# Reading a nanobody interface, one swap at a time

The target is a bacterial protein of the TIGR03792 family, from the Terrabacteria group. The sequence used here may be just one domain of it.

Target sequence: MSDGFRYTSDERLPVEVLVFDVAPEHVAEFLTVDHEVWTLGEAFIDGADHIPFLSKEVWLDDAHPGRITLTFVWESLDSWQQVGETTLQEALQARFDERFTHPVTLVRAYHEDSNYGIHRWSRFERTD

The binder is a nanobody (VHH) of 121 residues.

Starting design: EVQLVESGGGLVQAGGFLRLSCELRGSTSSTYLTAWFRQAPGKEREFVAGMRKTGYYAEFVKGRFTISRDNAKSTVYLQMSSLKPEDTAIYFCARSRFNFPGSTEDVYNYWGRGTQVTVSS

Here is the predicted structure of the unmutated complex.
């Protein structure tokens, strides 16, 4: 038996991947505002007692300065839909727009929707 | 239950104009962006114009089409002028739950059934 890893499979966890472009000189500011507004705002919803996503990762690509990839694995479709509630999203968008005043383009989006699903089927994870 | 209903398509001669309408029906949890895409026979669906706070446009239609919004009617319009036979396509209205401009299909979560525009030479 191998120590130091966990493998799970046959899962159906909602996945979301968003790819943005911003001017390269504004990436550091984007990362800060994204964390303080979107990440914390979605993780710590008023009245909630747990974080609704299992993970959020932010990836940068040295070959494409200014391109920022956000990835989420949500704990459930219900949690993802709860976070997508209009009032919360509008409030977070307003806070983001107030603090980050530079152009942002959403280049690609991969996500669960009502017609098609992208979901995490398996995960191999080192635990030590 | 979000429904997008396009209207205003039809047959028009080259050089003419049309105004397409996209009416939002039903409730939505978060919808900020409305865009128009089009699909000509045998081609992939392509971005035409989008509306967030202001309009943004595909390069091939810039200057000929104008997107606008009437919030009281929950309707977005595409004013098309100087129409060419190459503009012949089914035009689809789409909405995104994301509030950032984007020109790829995967940015948009809700789609209408489309309205036919035919431009004769």
């Amino acid at each position: 038996m191998s120590d130091g890893f966990r493998y799970t499979s046959d899962e159906r966890l909602p996945v979301e991947v968003l790819v943005f472009d911003v001017a390269p000189e504004h990436v550091a500011e984007f990362l800060t505002v994204d964390h303080e507004v979107w990440t914390l705002g979605e993780a710590f919803i008023d009245g909630a007692d747990h974080i609704p996503f299992l993970s959020k990762e932010v990836w940068l690509d040295d070959a494409h300065p200014g391109r920022i990839t956000l990835t989420f694995v949500w704990e459930s479709l219900d949690s993802w839909q709860q976070v997508g509630e209009t009032t919360l999203q509008e409030a977070l968008q307003a806070r983001f727009d107030e603090r980050f005043t530079h152009p942002v383009t959403l280049v690609r989006a991969y996500h669960e929707d009502s017609n098609y699903g992208i979901h995490r089927w398996s995960r191999f994870e080192r635990t030590d | 239950e979000v429904q997008l209903v396009e209207s205003g398509g039809g047959l028009v001669q080259a050089g003419g104009f049309l105004r397409l309408s996209c009416e939002l029906r039903g409730s939505t949890s978060s919808t900020y962006l409305t865009a128009w895409f089009r699909q000509a026979p045998g081609k992939e669906r392509e971005f035409v114009a989008g509306m967030r706070k202001t309009g943004y446009y595909a390069e091939f239609v810039k200057g000929r089409f104008t997107i606008s919004r009437d919030n009281a009617k929950s309707t977005v319009y595409l004013q098309m002028s100087s129409l060419k036979p190459e503009d012949t396509a089914i035009y689809f209205c789409a909405r995104s739950r994301f509030n950032f401009p984007g020109s790829t299909e995967d940015v948009y979560n809700y789609w209408g059934r489309g309205t036919q525009v035919t431009v004769s030479s």

Numbering runs sequentially along each chain and follows no antibody scheme. The site on the target combines strand residues, including L18, F20 and the stretch from T105 to H111, with helix residues such as W80, Q93, F96 and D97. The starting nanobody reaches it mainly through its CDR3 loop, with a contribution from CDR2.

All structures and effects here are computed by modelling the complex, and none is measured. Each trial makes one swap in the current lead, the best design so far, and is compared with it.

## Trial 1: D106→Q

Binder D106, in CDR3, lies against target R108 and A109. It forms a salt bridge with R108 and hydrogen bonds with the A109 backbone and, through its own backbone, with H111. What happens with a neutral glutamine here?

Prediction: The variant is predicted to bind worse, and the starting design remains the current lead. The model cannot place it with confidence, so its contacts are unknown. Glutamine is both longer and uncharged, and either difference may upset aspartate's fit.

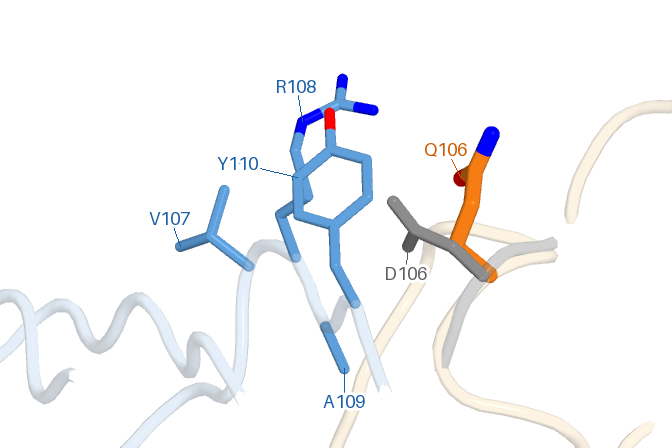
D106→Q beside target V107, R108, A109 and Y110, with the old side chain gray, the new one orange and target residues blue. Throughout, dashed lines are the polar contacts of just the one model drawn; the description keeps to bonds found in a majority of the models.

## Trial 2: R97→W

Binder R97, in CDR3, rests against target W80. How does a second tryptophan fare as that ring's partner?

Prediction: The predicted effect is negative, so R97 stays. No reliable binding geometry emerges. Arginine offers an aromatic ring a flexible chain and a flat, positively charged tip, which a rigid indole may be unable to imitate.

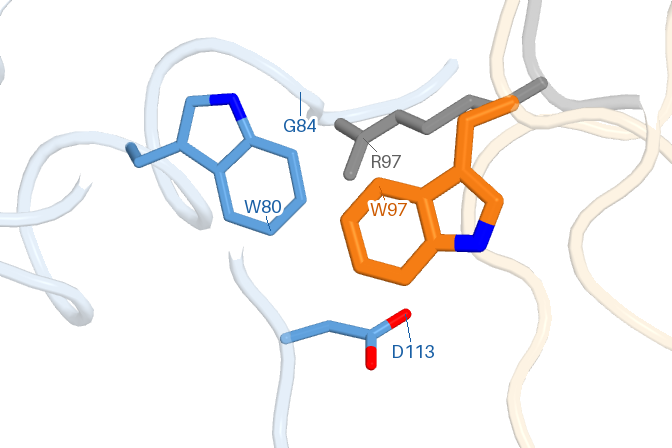
R97→W with target W80, G84 and D113.

## Trial 3: N99→Y

Binder N99, in CDR3, touches Q93 on a target helix. What follows when this small amide becomes a tyrosine?

Prediction: The modelled interface deteriorates, and the swap is dropped. The variant's placement is uncertain, but one possibility is that a large side chain fits poorly beside the helix.

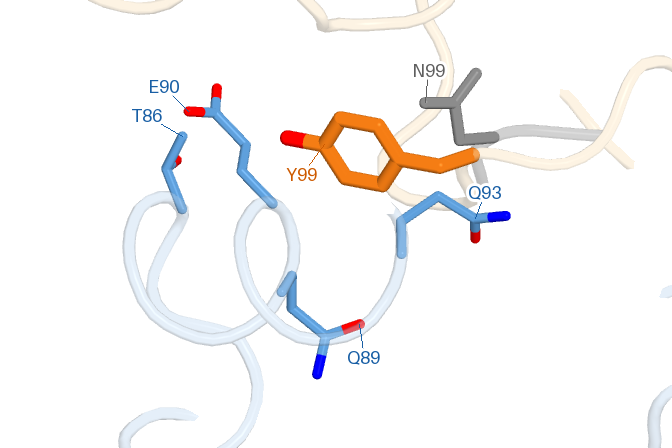
N99→Y with target T86, Q89, E90 and Q93.

## Trial 4: P101→V

Binder P101, in CDR3, makes a backbone-to-backbone hydrogen bond with target L106. What does valine do in its place?

Prediction: This design is predicted to bind more tightly and becomes the current lead. V101 keeps the backbone bond, while binder K53 in CDR2 gains a salt bridge with target D97. Valine lacks proline's ring constraint and suits extended backbones, so it may let the loop settle better along the target strand.

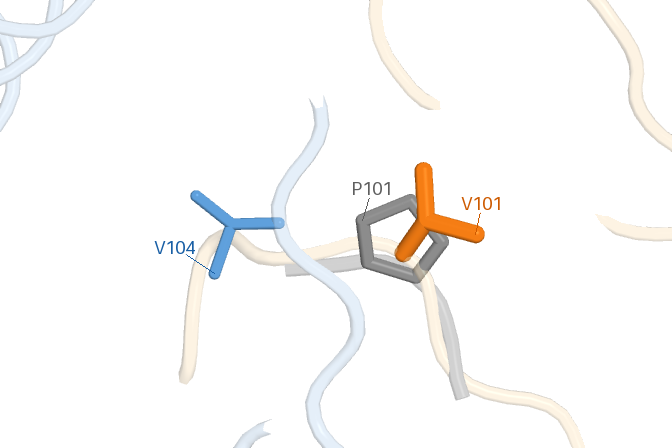
P101→V with target V104.

## Trial 5: F100→Y

In the current lead, CDR3 residue F100 nestles among target F20, W38, Q93, F96 and V104. What is the effect of adding a hydroxyl to its ring?

Prediction: The variant is predicted to bind much more weakly, and F100 is retained. The model finds no convincing way to dock it. The pocket is largely hydrophobic, so the hydroxyl probably lacks room or a hydrogen-bonding partner to make up for leaving water.

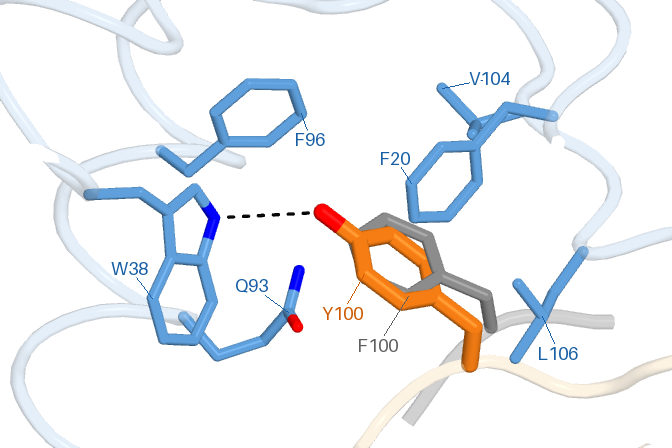
F100→Y with target F20, W38, Q93, F96, V104 and L106.

## Trial 6: Y108→F

Binder Y108, in CDR3, has no persistent contact with the target. What comes of removing its hydroxyl?

Prediction: The modelled interface improves, and F108 joins V101 in the current lead. Phenylalanine makes no lasting target contact either, so the contacts do not explain the gain. An effect on how the loop sits within the nanobody is conceivable.

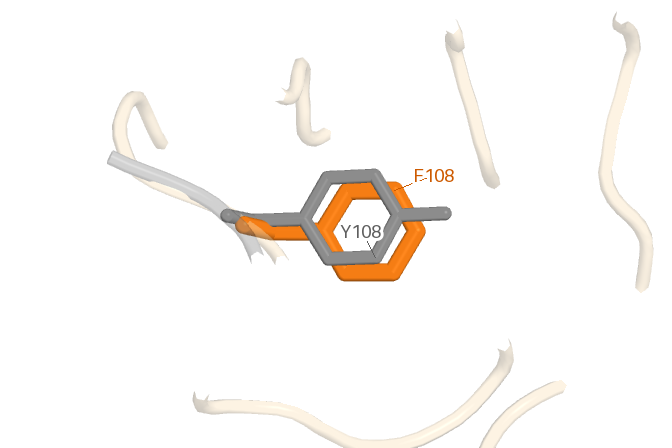
Y108→F, with no target residue close enough to be drawn.

## Trial 7: V107→F

Binder V107, in CDR3, leans on target L106. How does a larger hydrophobic side chain fare here?

Prediction: The predicted effect is strongly negative, and valine stays. With no dependable model of the complex, the cause is uncertain. The ring may be too bulky for a spot where the loop runs close to the target strand.

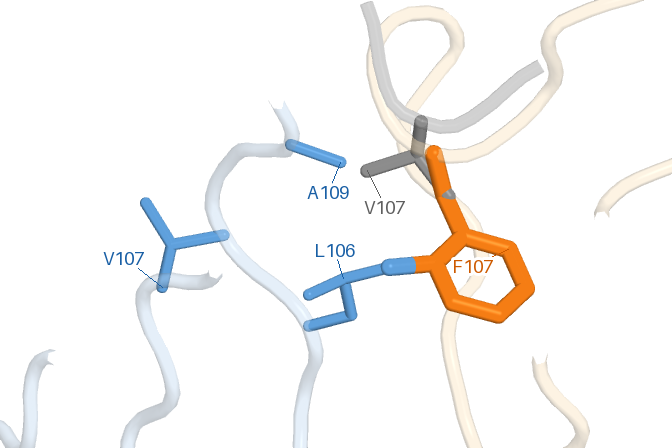
Binder V107→F with target L106, V107 and A109.

## Trial 8: D106→E

In the current lead, binder D106 touches target R108 and A109 and forms a salt bridge with R108. What if the charge is kept on a longer side chain?

Prediction: The swap is predicted to destabilize the complex and is not kept. E106 still touches R108 and preserves the salt bridge, but loses contact with A109. Charge alone therefore seems insufficient, and aspartate's shorter reach probably matters too.

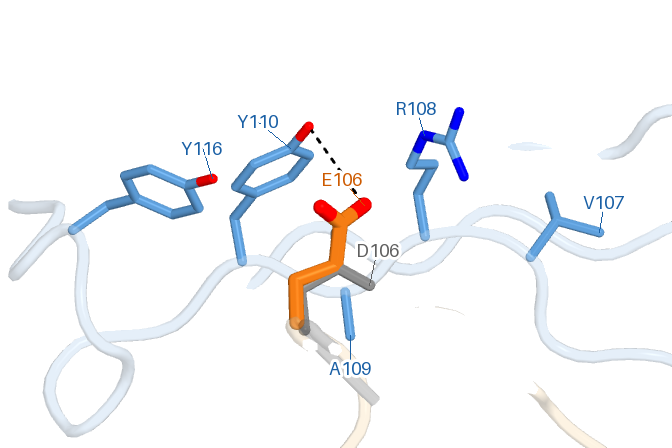
D106→E with target V107, R108, A109, Y110 and Y116.

## Trial 9: D106→G

Binder D106 again starts with its R108 salt bridge and its contact with target A109. What happens with no side chain at all?

Prediction: Glycine is predicted to bind worse, leaving the current lead unchanged. G106 only grazes A109, and the salt bridge is gone. Taken together, the glutamine, glutamate and glycine variants suggest that this position needs a side chain that is both short and acidic.

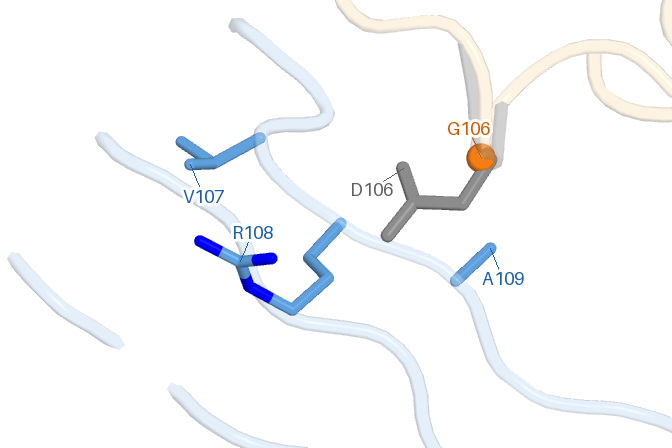
D106→G with target V107, R108 and A109.

## Trial 10: S103→D

Binder S103, in CDR3, makes no consistent contact with the target. What does a negative charge do here?

Prediction: The predicted effect is neutral, and the current lead keeps its serine. D103 does not engage the target either, which may be why it is tolerated. Binder D106 picks up a hydrogen bond to the target A109 backbone, without a clear overall benefit.

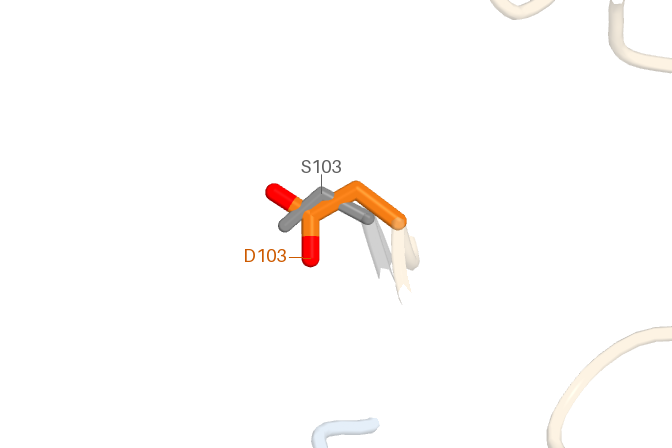
S103→D, with no target residue near enough to be shown.

## Trial 11: R52→F

Binder R52, in CDR2, forms a salt bridge with target D97. How does phenylalanine compare?

Prediction: The modelled interface deteriorates sharply, so R52 remains. F52 has no stable target contact, and binder F100 loses touch with target Q93. Binder D106 gains a hydrogen bond to the A109 backbone and binder V107 reaches target R108, but these do not compensate. The lost charge pair is the likeliest cause, since a neutral ring offers little to a carboxylate.

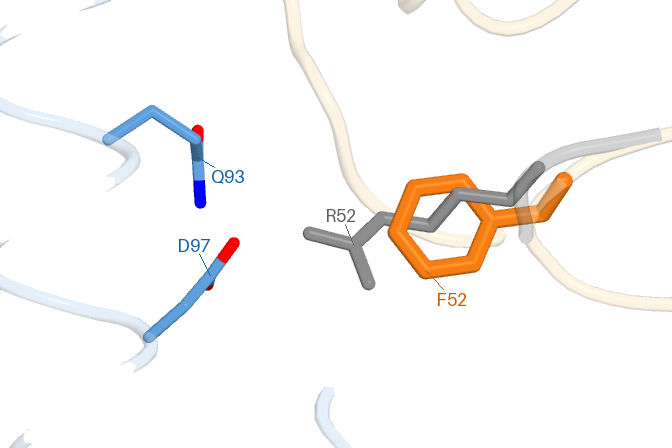
R52→F with target Q93 and D97.

## Trial 12: R97→G

Binder R97 still lies against target W80. What is the result of trimming it to glycine?

Prediction: This variant is predicted to bind far worse and is set aside. It has no trustworthy modelled position on the target. Glycine leaves no side chain to meet W80 and may loosen the base of CDR3. Since tryptophan also falls short, bulk alone is unlikely to be what arginine supplies.

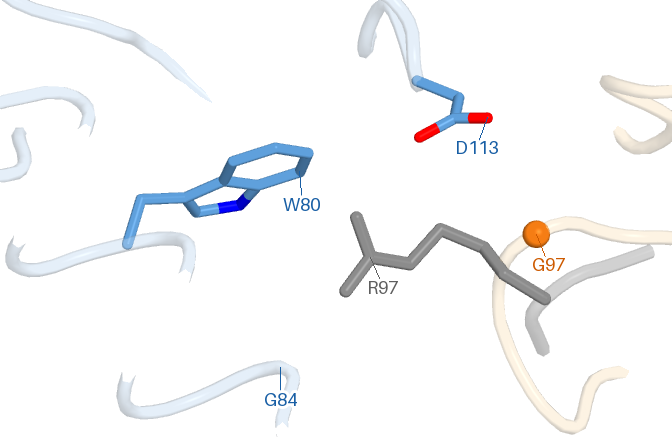
R97→G, with the variant laid onto the earlier design's pose, beside target W80, G84 and D113.

## Trial 13: N99→R

Binder N99 sits against target Q93. How does a long, positively charged side chain do there?

Prediction: Binding is predicted to be weaker, and asparagine stays. R99 still touches Q93, so the contacts do not account for the drop. Arginine and tyrosine are both larger than asparagine, which hints that a compact residue fits best.

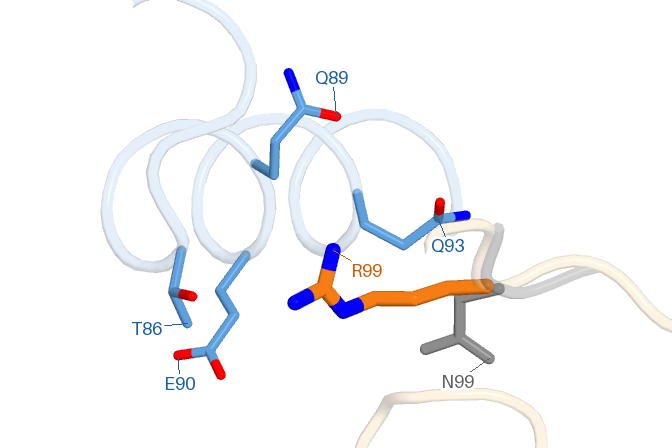
N99→R with target T86, Q89, E90 and Q93.

## Trial 14: F98→Y

Binder F98, in CDR3, lies across target L18, L106, A109 and H111. What does a hydroxyl do on this ring?

Prediction: The swap is predicted to stabilize the complex, and Y98 enters the current lead. It keeps those contacts and also reaches target E16, forming a hydrogen bond with it. Binder V107 gains contact with target R108 as well. The hydroxyl probably helps because a polar partner waits at the edge of this patch, whereas the same swap at position 100 puts it in mostly nonpolar surroundings.

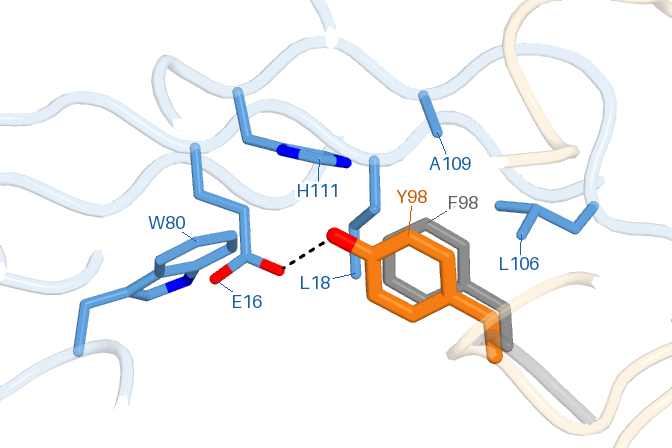
F98→Y with target E16, L18, W80, L106, A109 and H111.

## Trial 15: T31→L

Binder T31, in CDR1, forms a hydrogen bond with target E90. What happens when nonpolar leucine replaces it?

Prediction: The modelled interface is about as good as before, and the current lead keeps T31. L31 loses the bond and makes no regular target contact. That bond therefore seems to contribute little, perhaps because water can take its place.

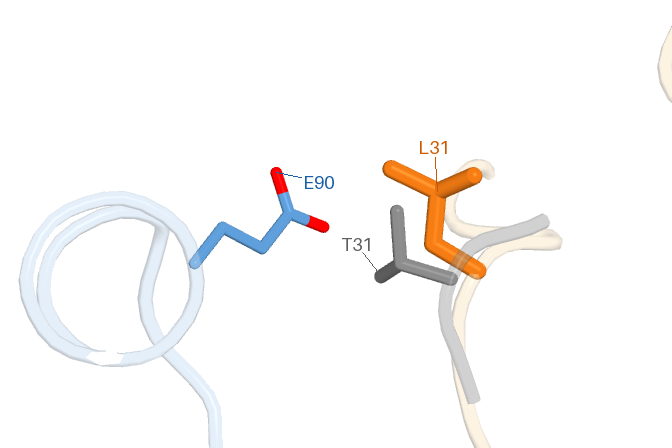
T31→L with target E90.

## The resulting design

The best design overall carries F98→Y/P101→V/Y108→F. It is predicted to bind far better than the starting design, and its interface is modelled with confidence.

Final design: EVQLVESGGGLVQAGGFLRLSCELRGSTSSTYLTAWFRQAPGKEREFVAGMRKTGYYAEFVKGRFTISRDNAKSTVYLQMSSLKPEDTAIYFCARSRYNFVGSTEDVFNYWGRGTQVTVSS

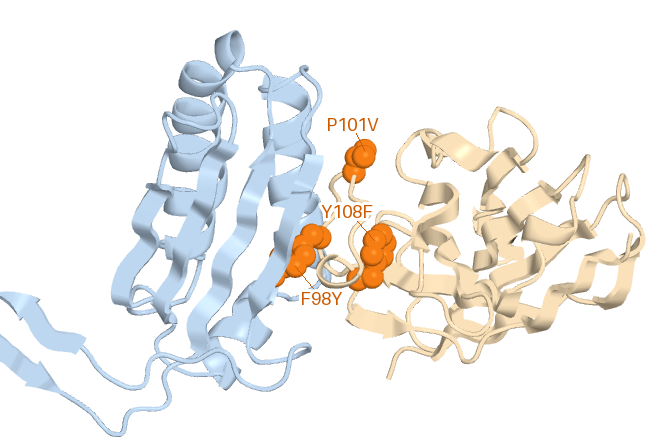
The whole final complex, with the target pale blue, the binder pale orange and the side chains that differ from the start as orange spheres.

## What this target wants from a binder

The predictions favor an interface carried by CDR3, with aromatic rings matched to their surroundings. Binder position 100 suits phenylalanine, in the pocket lined by target F20, W38, F96 and V104. Position 98 suits tyrosine, which covers L18 and L106 while bonding to E16.

They also favor keeping the binder's charged anchors: R52 against target D97, R97 against target W80, and the short acid D106 against target R108.

Along the target strand, the models prefer valine to proline at binder 101, and valine to phenylalanine at binder 107. A compact asparagine suits binder 99, beside the helix. Phenylalanine is favored at binder 108 despite having no steady target contact, while binder positions 31 and 103 tolerate the swaps tried.

The predictions argue against a hydroxyl on the ring at binder 100, extra bulk at 99 or 107, replacing the arginines at 52 or 97, and lengthening or neutralizing the acid at 106.